# Reshaping a nanobody against a DUF6950 protein

We start with a 119-residue nanobody that lies across a helix and the neighbouring strands of its target, a DUF6950 family protein from the Rhizobium/Agrobacterium group. Every structure here is predicted, and every verdict on binding is computed from those structures rather than measured.

The target: MMCIEGALRAYVEAAEKQPVVWGESDCSAWAAKWVGAFHGRKLSVPHWRSQVEARQLIAEAGSLAALWTKVLSEYGLQQRYGAPEAGDVGIIETQVAGQVGVIFIHDALVVWRGEPAGARFLRPHPKAIVKVWALI

The starting nanobody: QVQLQESGGGLVQAGGSLRLSCAASGIEVDIADAAWYRQTPGKQRERIAIITRGGITNYVDSVKGRFTISRDDAKNTMYLQMNSLIPEDTAVYYCNLDIRGRYLSFNFWGRGTQVTVSS

This is the structural model for those sequences.
Amino acid sequence: MMCIEGALRAYVEAAEKQPVVWGESDCSAWAAKWVGAFHGRKLSVPHWRSQVEARQLIAEAGSLAALWTKVLSEYGLQQRYGAPEAGDVGIIETQVAGQVGVIFIHDALVVWRGEPAGARFLRPHPKAIVKVWALI
Amino acid sequence: QVQLQESGGGLVQAGGSLRLSCAASGIEVDIADAAWYRQTPGKQRERIAIITRGGITNYVDSVKGRFTISRDDAKNTMYLQMNSLIPEDTAVYYCNLDIRGRYLSFNFWGRGTQVTVSS
């Protein structure tokens, strides 16, 4: 009964020991790739190797939320309109970094990746939550 | 990355006071239970004070009435006010944040700060 929670703990703990790598484990990619890690199938995401390339791809899509909508809808996830559940992924708006990708844990808390390394934890203001996708 | 950094330790004479600070980054202190631990060489780390995310405080008997745990959410910092210090309070002090859930918890530690109480 803890498959999502146990897998999420392992995913987050693995990130604590790893530097942010643009295109792999940055704030635009890491939370989305959790979906592929959980389901055992890779997402079809655009490739980037730097923050500059990431910003260009995001701008071409319109926003990070728009990019994730395309990727996650093609993957088969449904948007969640109610309260987020542990393991769900989403986009929040931040004052400093703009939109970032997050993984939800309990109590509407989120975990996300930003430079230089590791995972970060916060409770987003409800109005900061842009979009949520159900993990299952 | 979650990082907790203690400061405010040092050498103090018995009867004196110190205020320890723990600045947090990568985590908001108000989403977690916050605690202070201390450790002397050869002994296990001991929790001496806790403030829950709901604001409830508890202390071990050896520090009750002398130590006060608090936090400042705006500064993302927690504190330990240590009064009436005695040589037995000499230890490395660690701050700790614990995001506690029913099936999933995350636990974070600072590097520690030395407090030495001379007679």

I number residues sequentially along each chain, without an antibody scheme. The binder's V2, I31, I99, F106 and F108 gather around the target's F121, while its Q1 and G26 make backbone hydrogen bonds along the same stretch. From CDR3, L104 and F106 lean on the target helix, and from CDR2, R53 pairs with the target's D107.

Each mutant is built on the best binder so far, which I call the parent sequence.

## 1. G26S and R53Y

The binder's G26 bonds backbone to backbone with target F121, and R53 forms a salt bridge with target D107. Probably, going by the prediction, serine and tyrosine here leave the binder holding the target less tightly. The model finds no reliable placement for it. Tyrosine cannot keep the salt bridge, which may contribute, but the changes arrive together.

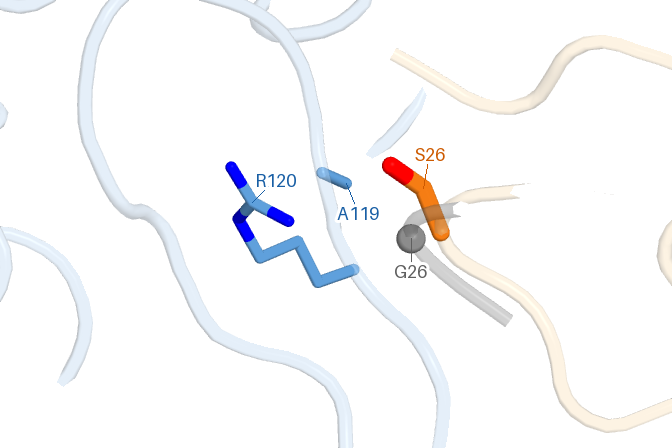
G26S near target A119 and R120, with the old side chain gray, the new one orange and target residues blue. Dashes in these pictures mark polar contacts in a single prediction; a bond that most other predictions lack is treated as absent in the text.

## 2. I99L and L104F

In CDR3, I99 rests on target F121. L104 lies against target E5, R9 and I105, and its backbone bonds to target H106. My guess from the modelling is that this pair weakens binding. The pose becomes uncertain. Both replacements remain hydrophobic, so I suspect that shape matters at one or both positions.

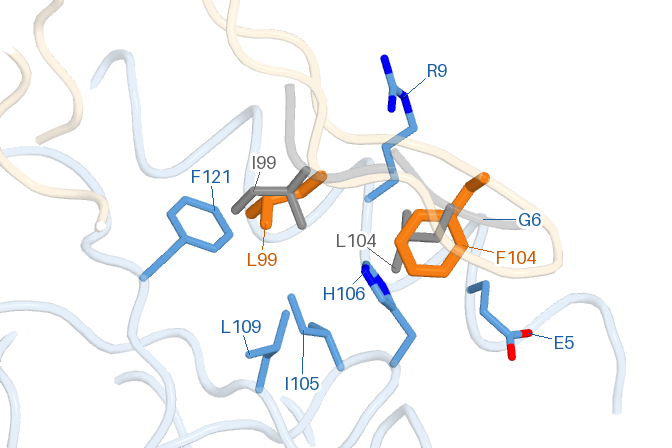
L104F and I99L, with target E5, R9, I105 and F121.

## 3. E28A, Y103W and S105T

The binder's E28 touches target L122 and hydrogen-bonds to the backbone of target R123. Y103 grazes target E5, and the S105 backbone bonds to target R9. Computationally, this mutant binds very unfavorably compared with the parent sequence. There is no dependable structure to inspect, though alanine's inability to make a side-chain hydrogen bond is one candidate cause.

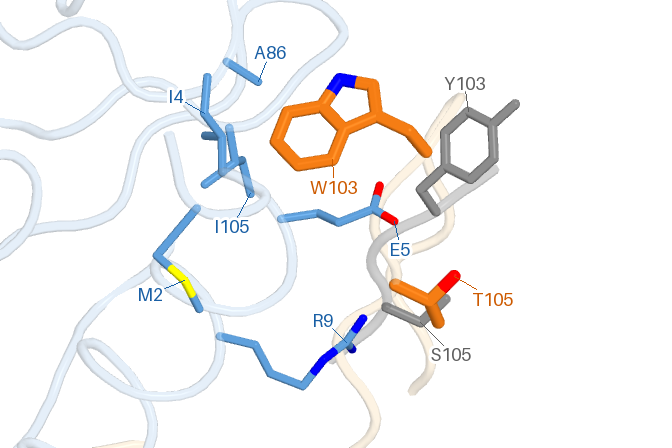
Y103W and S105T, with target M2, E5, R9 and I105.

## 4. E28I and R53G

Now E28, which reaches the backbone of target R123, becomes isoleucine, and R53, the partner of target D107, becomes glycine. Owing to these changes, the complex is predicted to weaken sharply. The binder no longer settles into a clear position. Neither replacement offers a polar side chain, so either lost interaction could be responsible.

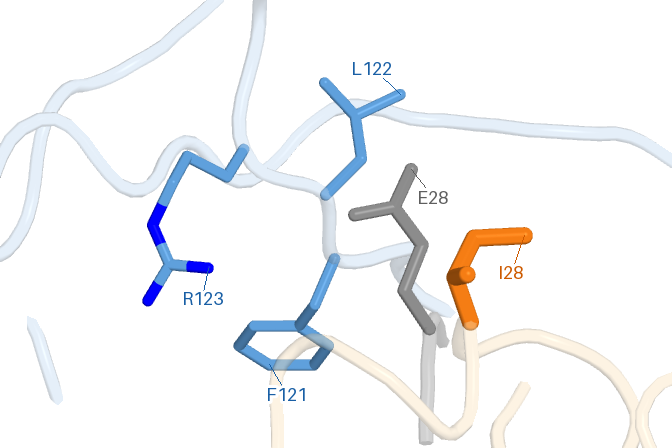
E28I beside target F121, L122 and R123.

## 5. G26D and G101R

Here two binder glycines acquire charges. G26 holds target F121 through its backbone, and G101 only brushes target H106. Following these changes, the target is expected to be bound better than by the parent sequence, so we carry both forward.

D26 keeps the backbone bond and adds a salt bridge to target R120. R101 lies against target H106 and pairs with target D107, despite the positive target R123 nearby. Binder R102 also comes to rest on that histidine, while backbone bonds from Q1 to target A119 and from L104 to target H106 disappear. The new charge pairs plausibly outweigh those costs.

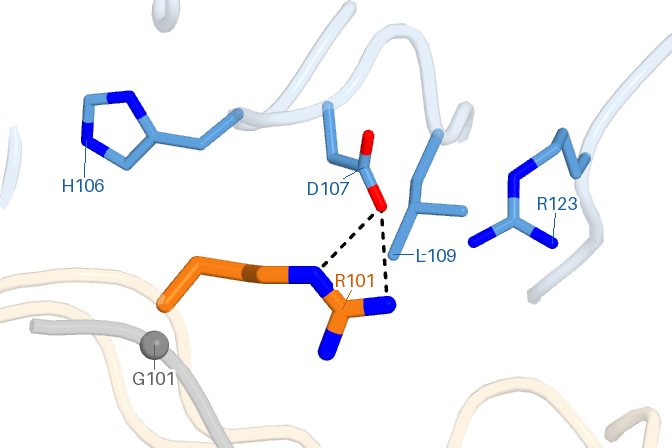
G101R among target H106, D107, L109 and R123.

## 6. I27M and F106Y

The binder's I27 hardly reaches target F121, whereas F106 nestles among target R9, V12, I105 and F121. We examine binding to the target, and the predicted result is a large loss relative to the new parent sequence. No trustworthy pose emerges. A hydroxyl may be costly in those largely nonpolar surroundings, although the methionine could also contribute.

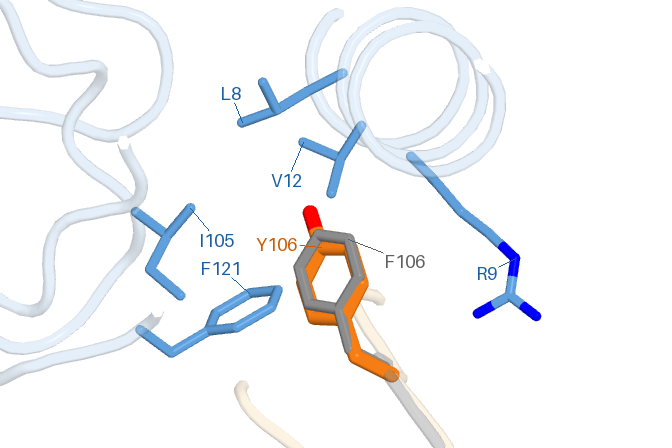
F106Y among target L8, R9, V12, I105 and F121.

## 7. R101T, Y103F and F106V

In the parent sequence, R101 pairs with target D107, Y103 rests on target E5, and F106 spans target V12 and F121. Probably, these changes leave the modelled binder gripping far less tightly. Its placement is unresolved. Threonine gives up the charge and valine gives up the ring, and either could account for the drop.

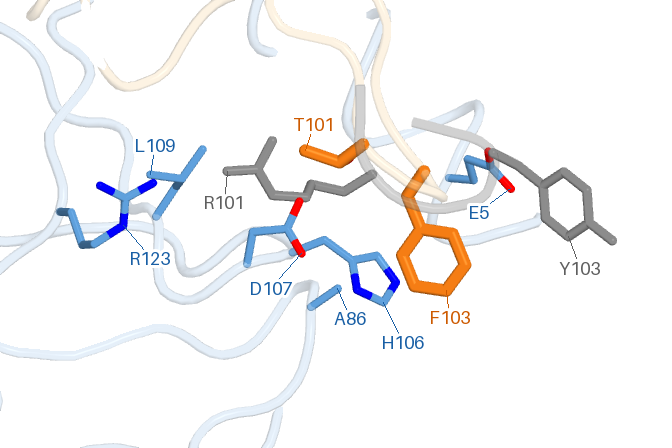
R101T and Y103F, with target E5, H106, D107 and R123.

## 8. R101G and L104F

This mutant returns R101, the partner of target D107, to glycine, and enlarges L104, which touches target E5, R9 and I105. My guess, on the computed evidence, is that this weakens binding.

The salt bridge is gone, G101 just skims target H106, and binder R102 loses its hold on that histidine. F104 still meets target E5 and R9 but misses I105. This fits a useful role for the arginine, though the phenylalanine may share the blame.

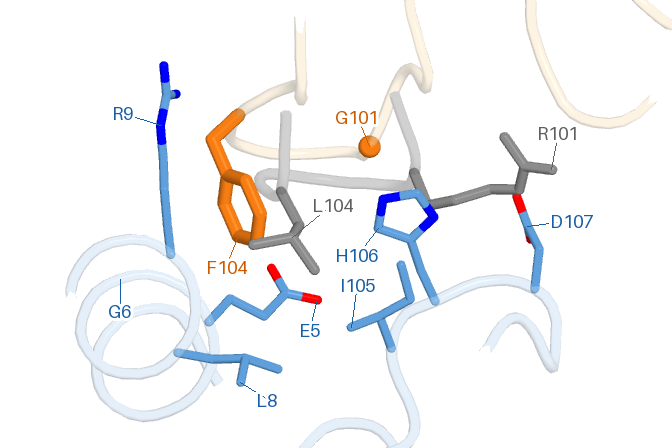
L104F and R101G, with target E5, R9, I105, H106 and D107.

## 9. I99T, L104I and S105G

The binder's I99 contacts target F121, L104 sits against the target helix, and S105 now only grazes target R9. Computationally, the mutant compares very poorly with the parent sequence in binding. Without a credible pose, I can only suggest causes: polarity beside an aromatic ring, altered branching against the helix, or a loop loosened by glycine.

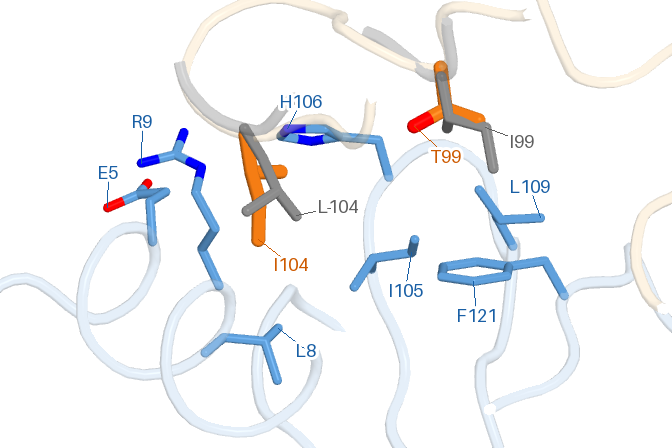
L104I and I99T, with target E5, R9, I105 and F121.

## 10. I31M, Y103P and F108Q

Binder I31 and F108 both press on target F121, with I31 also touching target L109, and Y103 meets target E5. Owing to these replacements, the modelled complex weakens greatly, and its arrangement is uncertain. Glutamine may thin the hydrophobic cover around the target's ring, while proline could bend CDR3 out of shape.

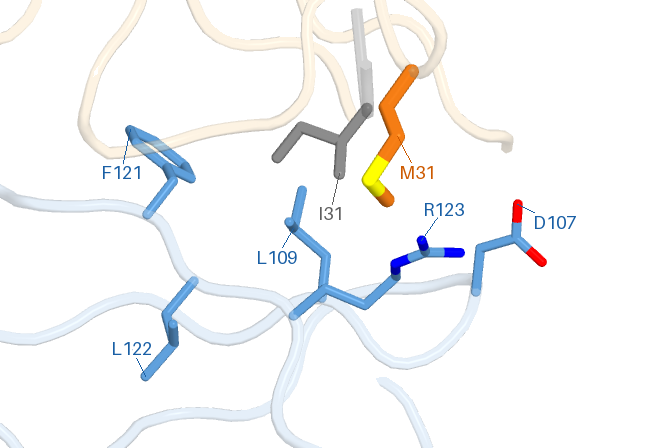
I31M near target L109, F121, L122 and R123.

## 11. R101L, R102S and L104M

The binder's R101 and R102 both lean on target H106, with R101 also bridging to target D107, and L104 lies on the helix. Following these changes, the target is predicted to be bound far worse than by the parent sequence. The model cannot place the binder with confidence. I suspect the loss of the arginines, but nothing here separates that from L104M.

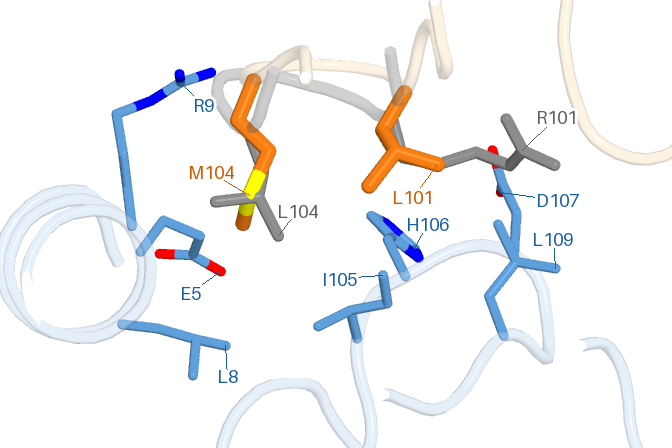
R101L and L104M, with target E5, R9, H106 and D107.

## 12. E28Y and S105K

In this parent sequence, E28 bonds to the backbones of target F121 and R123 and touches L122 between them. S105 makes only glancing contact with target R9. When we examine binding, the computed result is a steep loss, with no well-defined pose. Tyrosine may not reproduce glutamate's hydrogen-bond geometry, though the lysine's part is unknown.

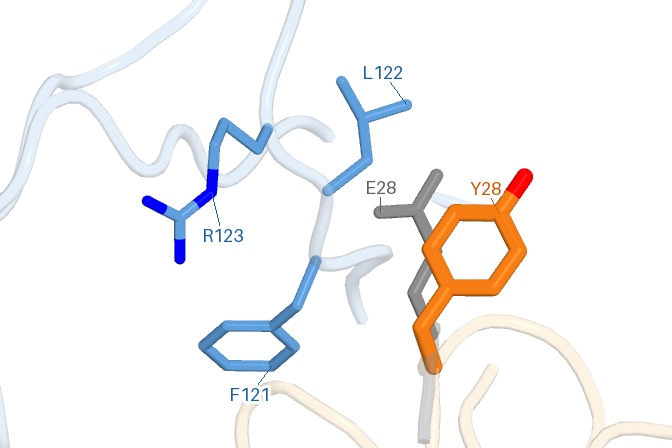
E28Y beside target F121, L122 and R123.

## 13. I27T, I31F and F108L

These binder positions all border target F121: I27 lightly, I31 and F108 closely. Probably, the changes leave the binder attached much less tightly, according to the prediction. The contacts cannot be read reliably. Adding bulk at one position while trimming the others may spoil the fit around that ring.

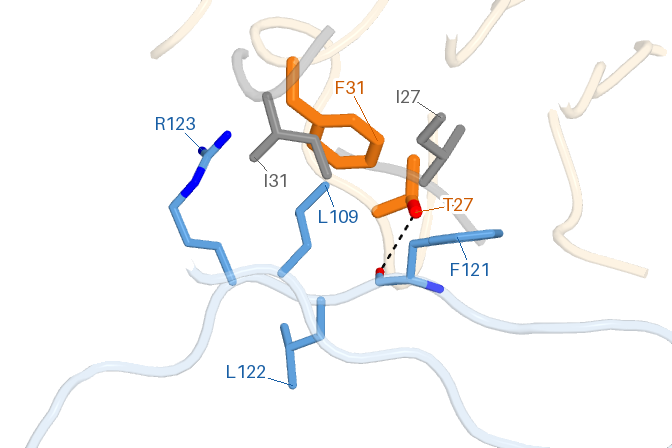
I31F and I27T, with target L109, F121, L122 and R123.

## 14. L104S and F106W

Binder L104 covers target E5, R9 and I105, and F106 continues that patch toward target V12 and F121. My guess from the calculation is that shrinking one and enlarging the other weakens binding.

W106 keeps the old contacts and reaches target L8, and S104 hydrogen-bonds to target E5. Binder I27 and S105 gain contacts too, but R102 leaves target H106. These additions apparently fail to repay what is lost, perhaps chiefly leucine's nonpolar packing.

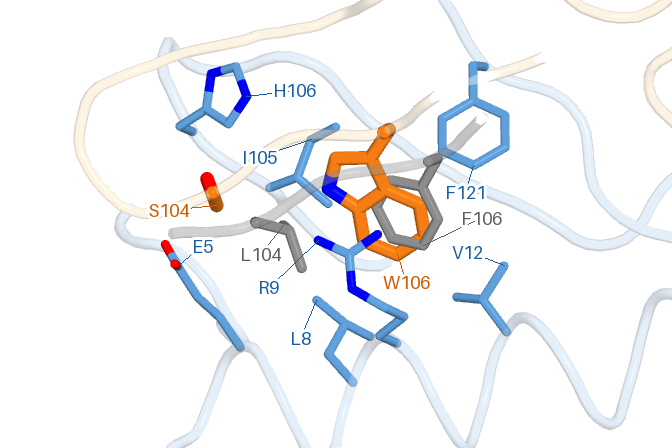
F106W and L104S, with target E5, L8, R9, V12 and F121.

## 15. Y103R and S105R

The binder's Y103 rests against target E5, and S105 skims target R9. Computationally, the binder carrying arginine at both positions binds favorably compared with the parent sequence, and it becomes our new parent.

The contacts do not explain this: R103 only brushes target E5, and R105 only brushes target R9. Longer-range attraction to the glutamate is possible, but I cannot credit either change alone.

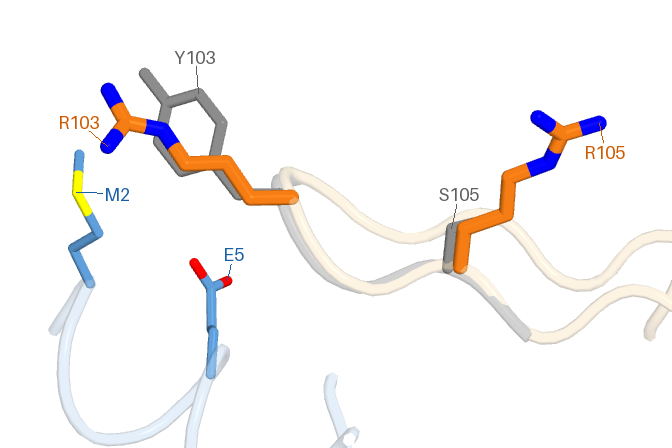
Y103R and S105R, with target M2 and E5.

## 16. R103H and F106Y

Binder R103 hovers at the edge of target E5, and F106 now touches target R9, V12 and F121. Owing to these changes, the complex is expected to weaken a great deal.

H103 settles against target E5, while Y106 keeps target V12 and F121 but loses R9. Both mutants containing F106Y fare badly, which casts suspicion on the hydroxyl, although neither tests it alone.

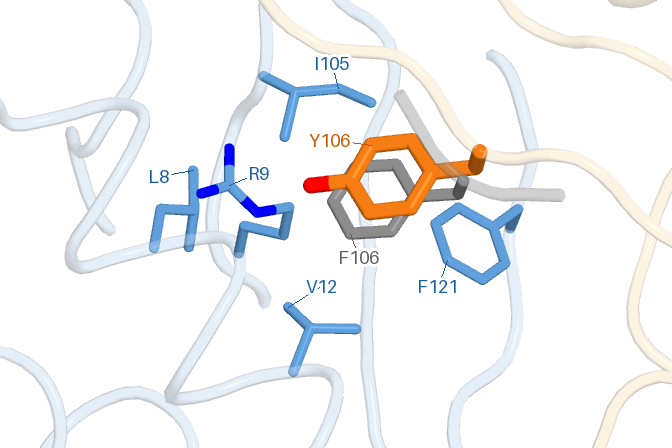
F106Y with target L8, R9, V12, I105 and F121.

## 17. E28Q, D30S and G54S

The binder's E28 runs alongside target F121, L122 and R123, while D30 and G54 have no consistent contact with the target. Following these changes, the target is predicted to be bound better than by the parent sequence, and we keep all three.

Q28 preserves glutamate's packing and hydrogen bonds, and neither serine finds a steady partner, so the contacts leave the gain unexplained. They do suggest that position 28 can do its job without a negative charge.

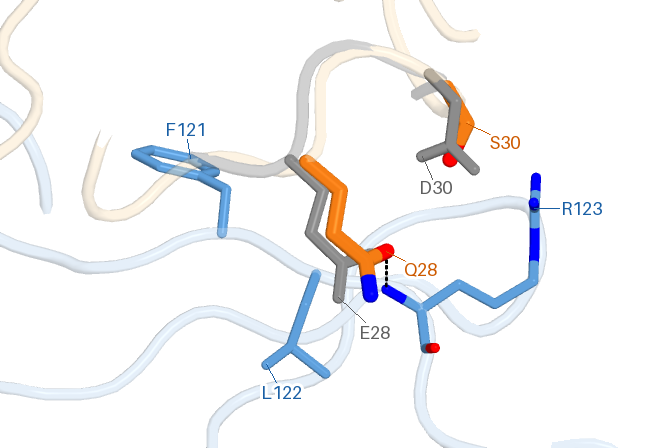
E28Q and D30S, with target F121, L122 and R123.

## 18. R101M, L104Y and F106T

Binder R101 lies across target H106 and L109 and pairs with target D107, while L104 and F106 cover the helix. We examine binding to the target, and the prediction is a heavy loss relative to the parent sequence. No convincing pose remains. Removing the charge pair while reshaping both hydrophobic anchors likely disrupts too much of CDR3's grip.

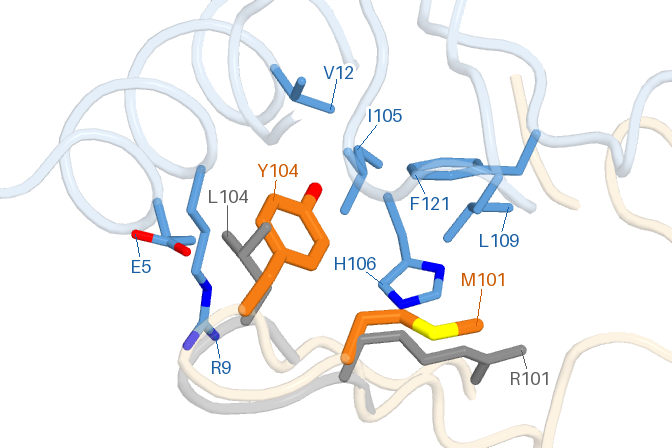
L104Y and R101M, with target E5, R9, I105, H106 and L109.

## What this target wants

The best design is mutant 17, which carries G26D, E28Q, D30S, G54S, G101R, Y103R and S105R. Its modelled interface is confident, and it is predicted to bind far better than the starting nanobody.

Its sequence: QVQLQESGGGLVQAGGSLRLSCAASDIQVSIADAAWYRQTPGKQRERIAIITRSGITNYVDSVKGRFTISRDDAKNTMYLQMNSLIPEDTAVYYCNLDIRRRRLRFNFWGRGTQVTVSS

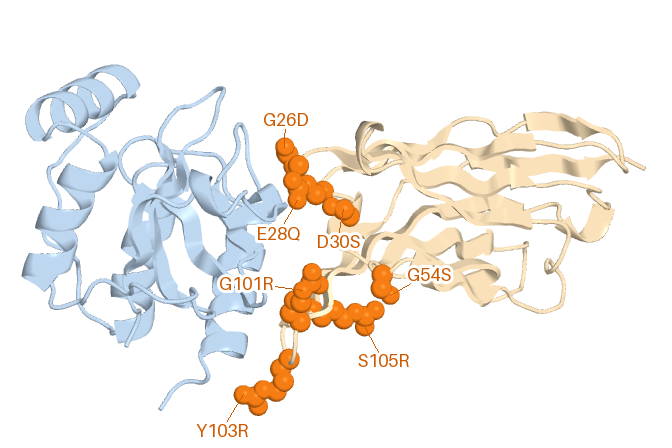
The final complex, with the target pale blue, the binder pale orange and side chains that differ from the start as orange spheres.

The predictions favor keeping the hydrophobic centre intact. The binder's V2, I31, I99, F106 and F108 surround target F121, and leucine at 104 and phenylalanine at 106 fit against the helix. Every mutant that alters this group loses predicted affinity, even with conservative replacements, although the changes always come in combination.

Around that centre, the predictions favor complementary charges: aspartate at 26 for target R120, and arginine at 101 for target D107, with R102 resting on target H106. Arginine at 103 also forms a salt bridge with target E5 in the final model, though that contact is faint in earlier ones. The original salt bridge from binder R53 no longer appears. At 28, the favored side chain is long and polar, glutamine or glutamate, and able to bond to the backbone of target R123.

What the predictions suggest avoiding is a small or hydrophobic residue at 28, the loss of arginine at 101, and any resizing or added polarity among the side chains that cover target F121 and the nonpolar patch on the helix.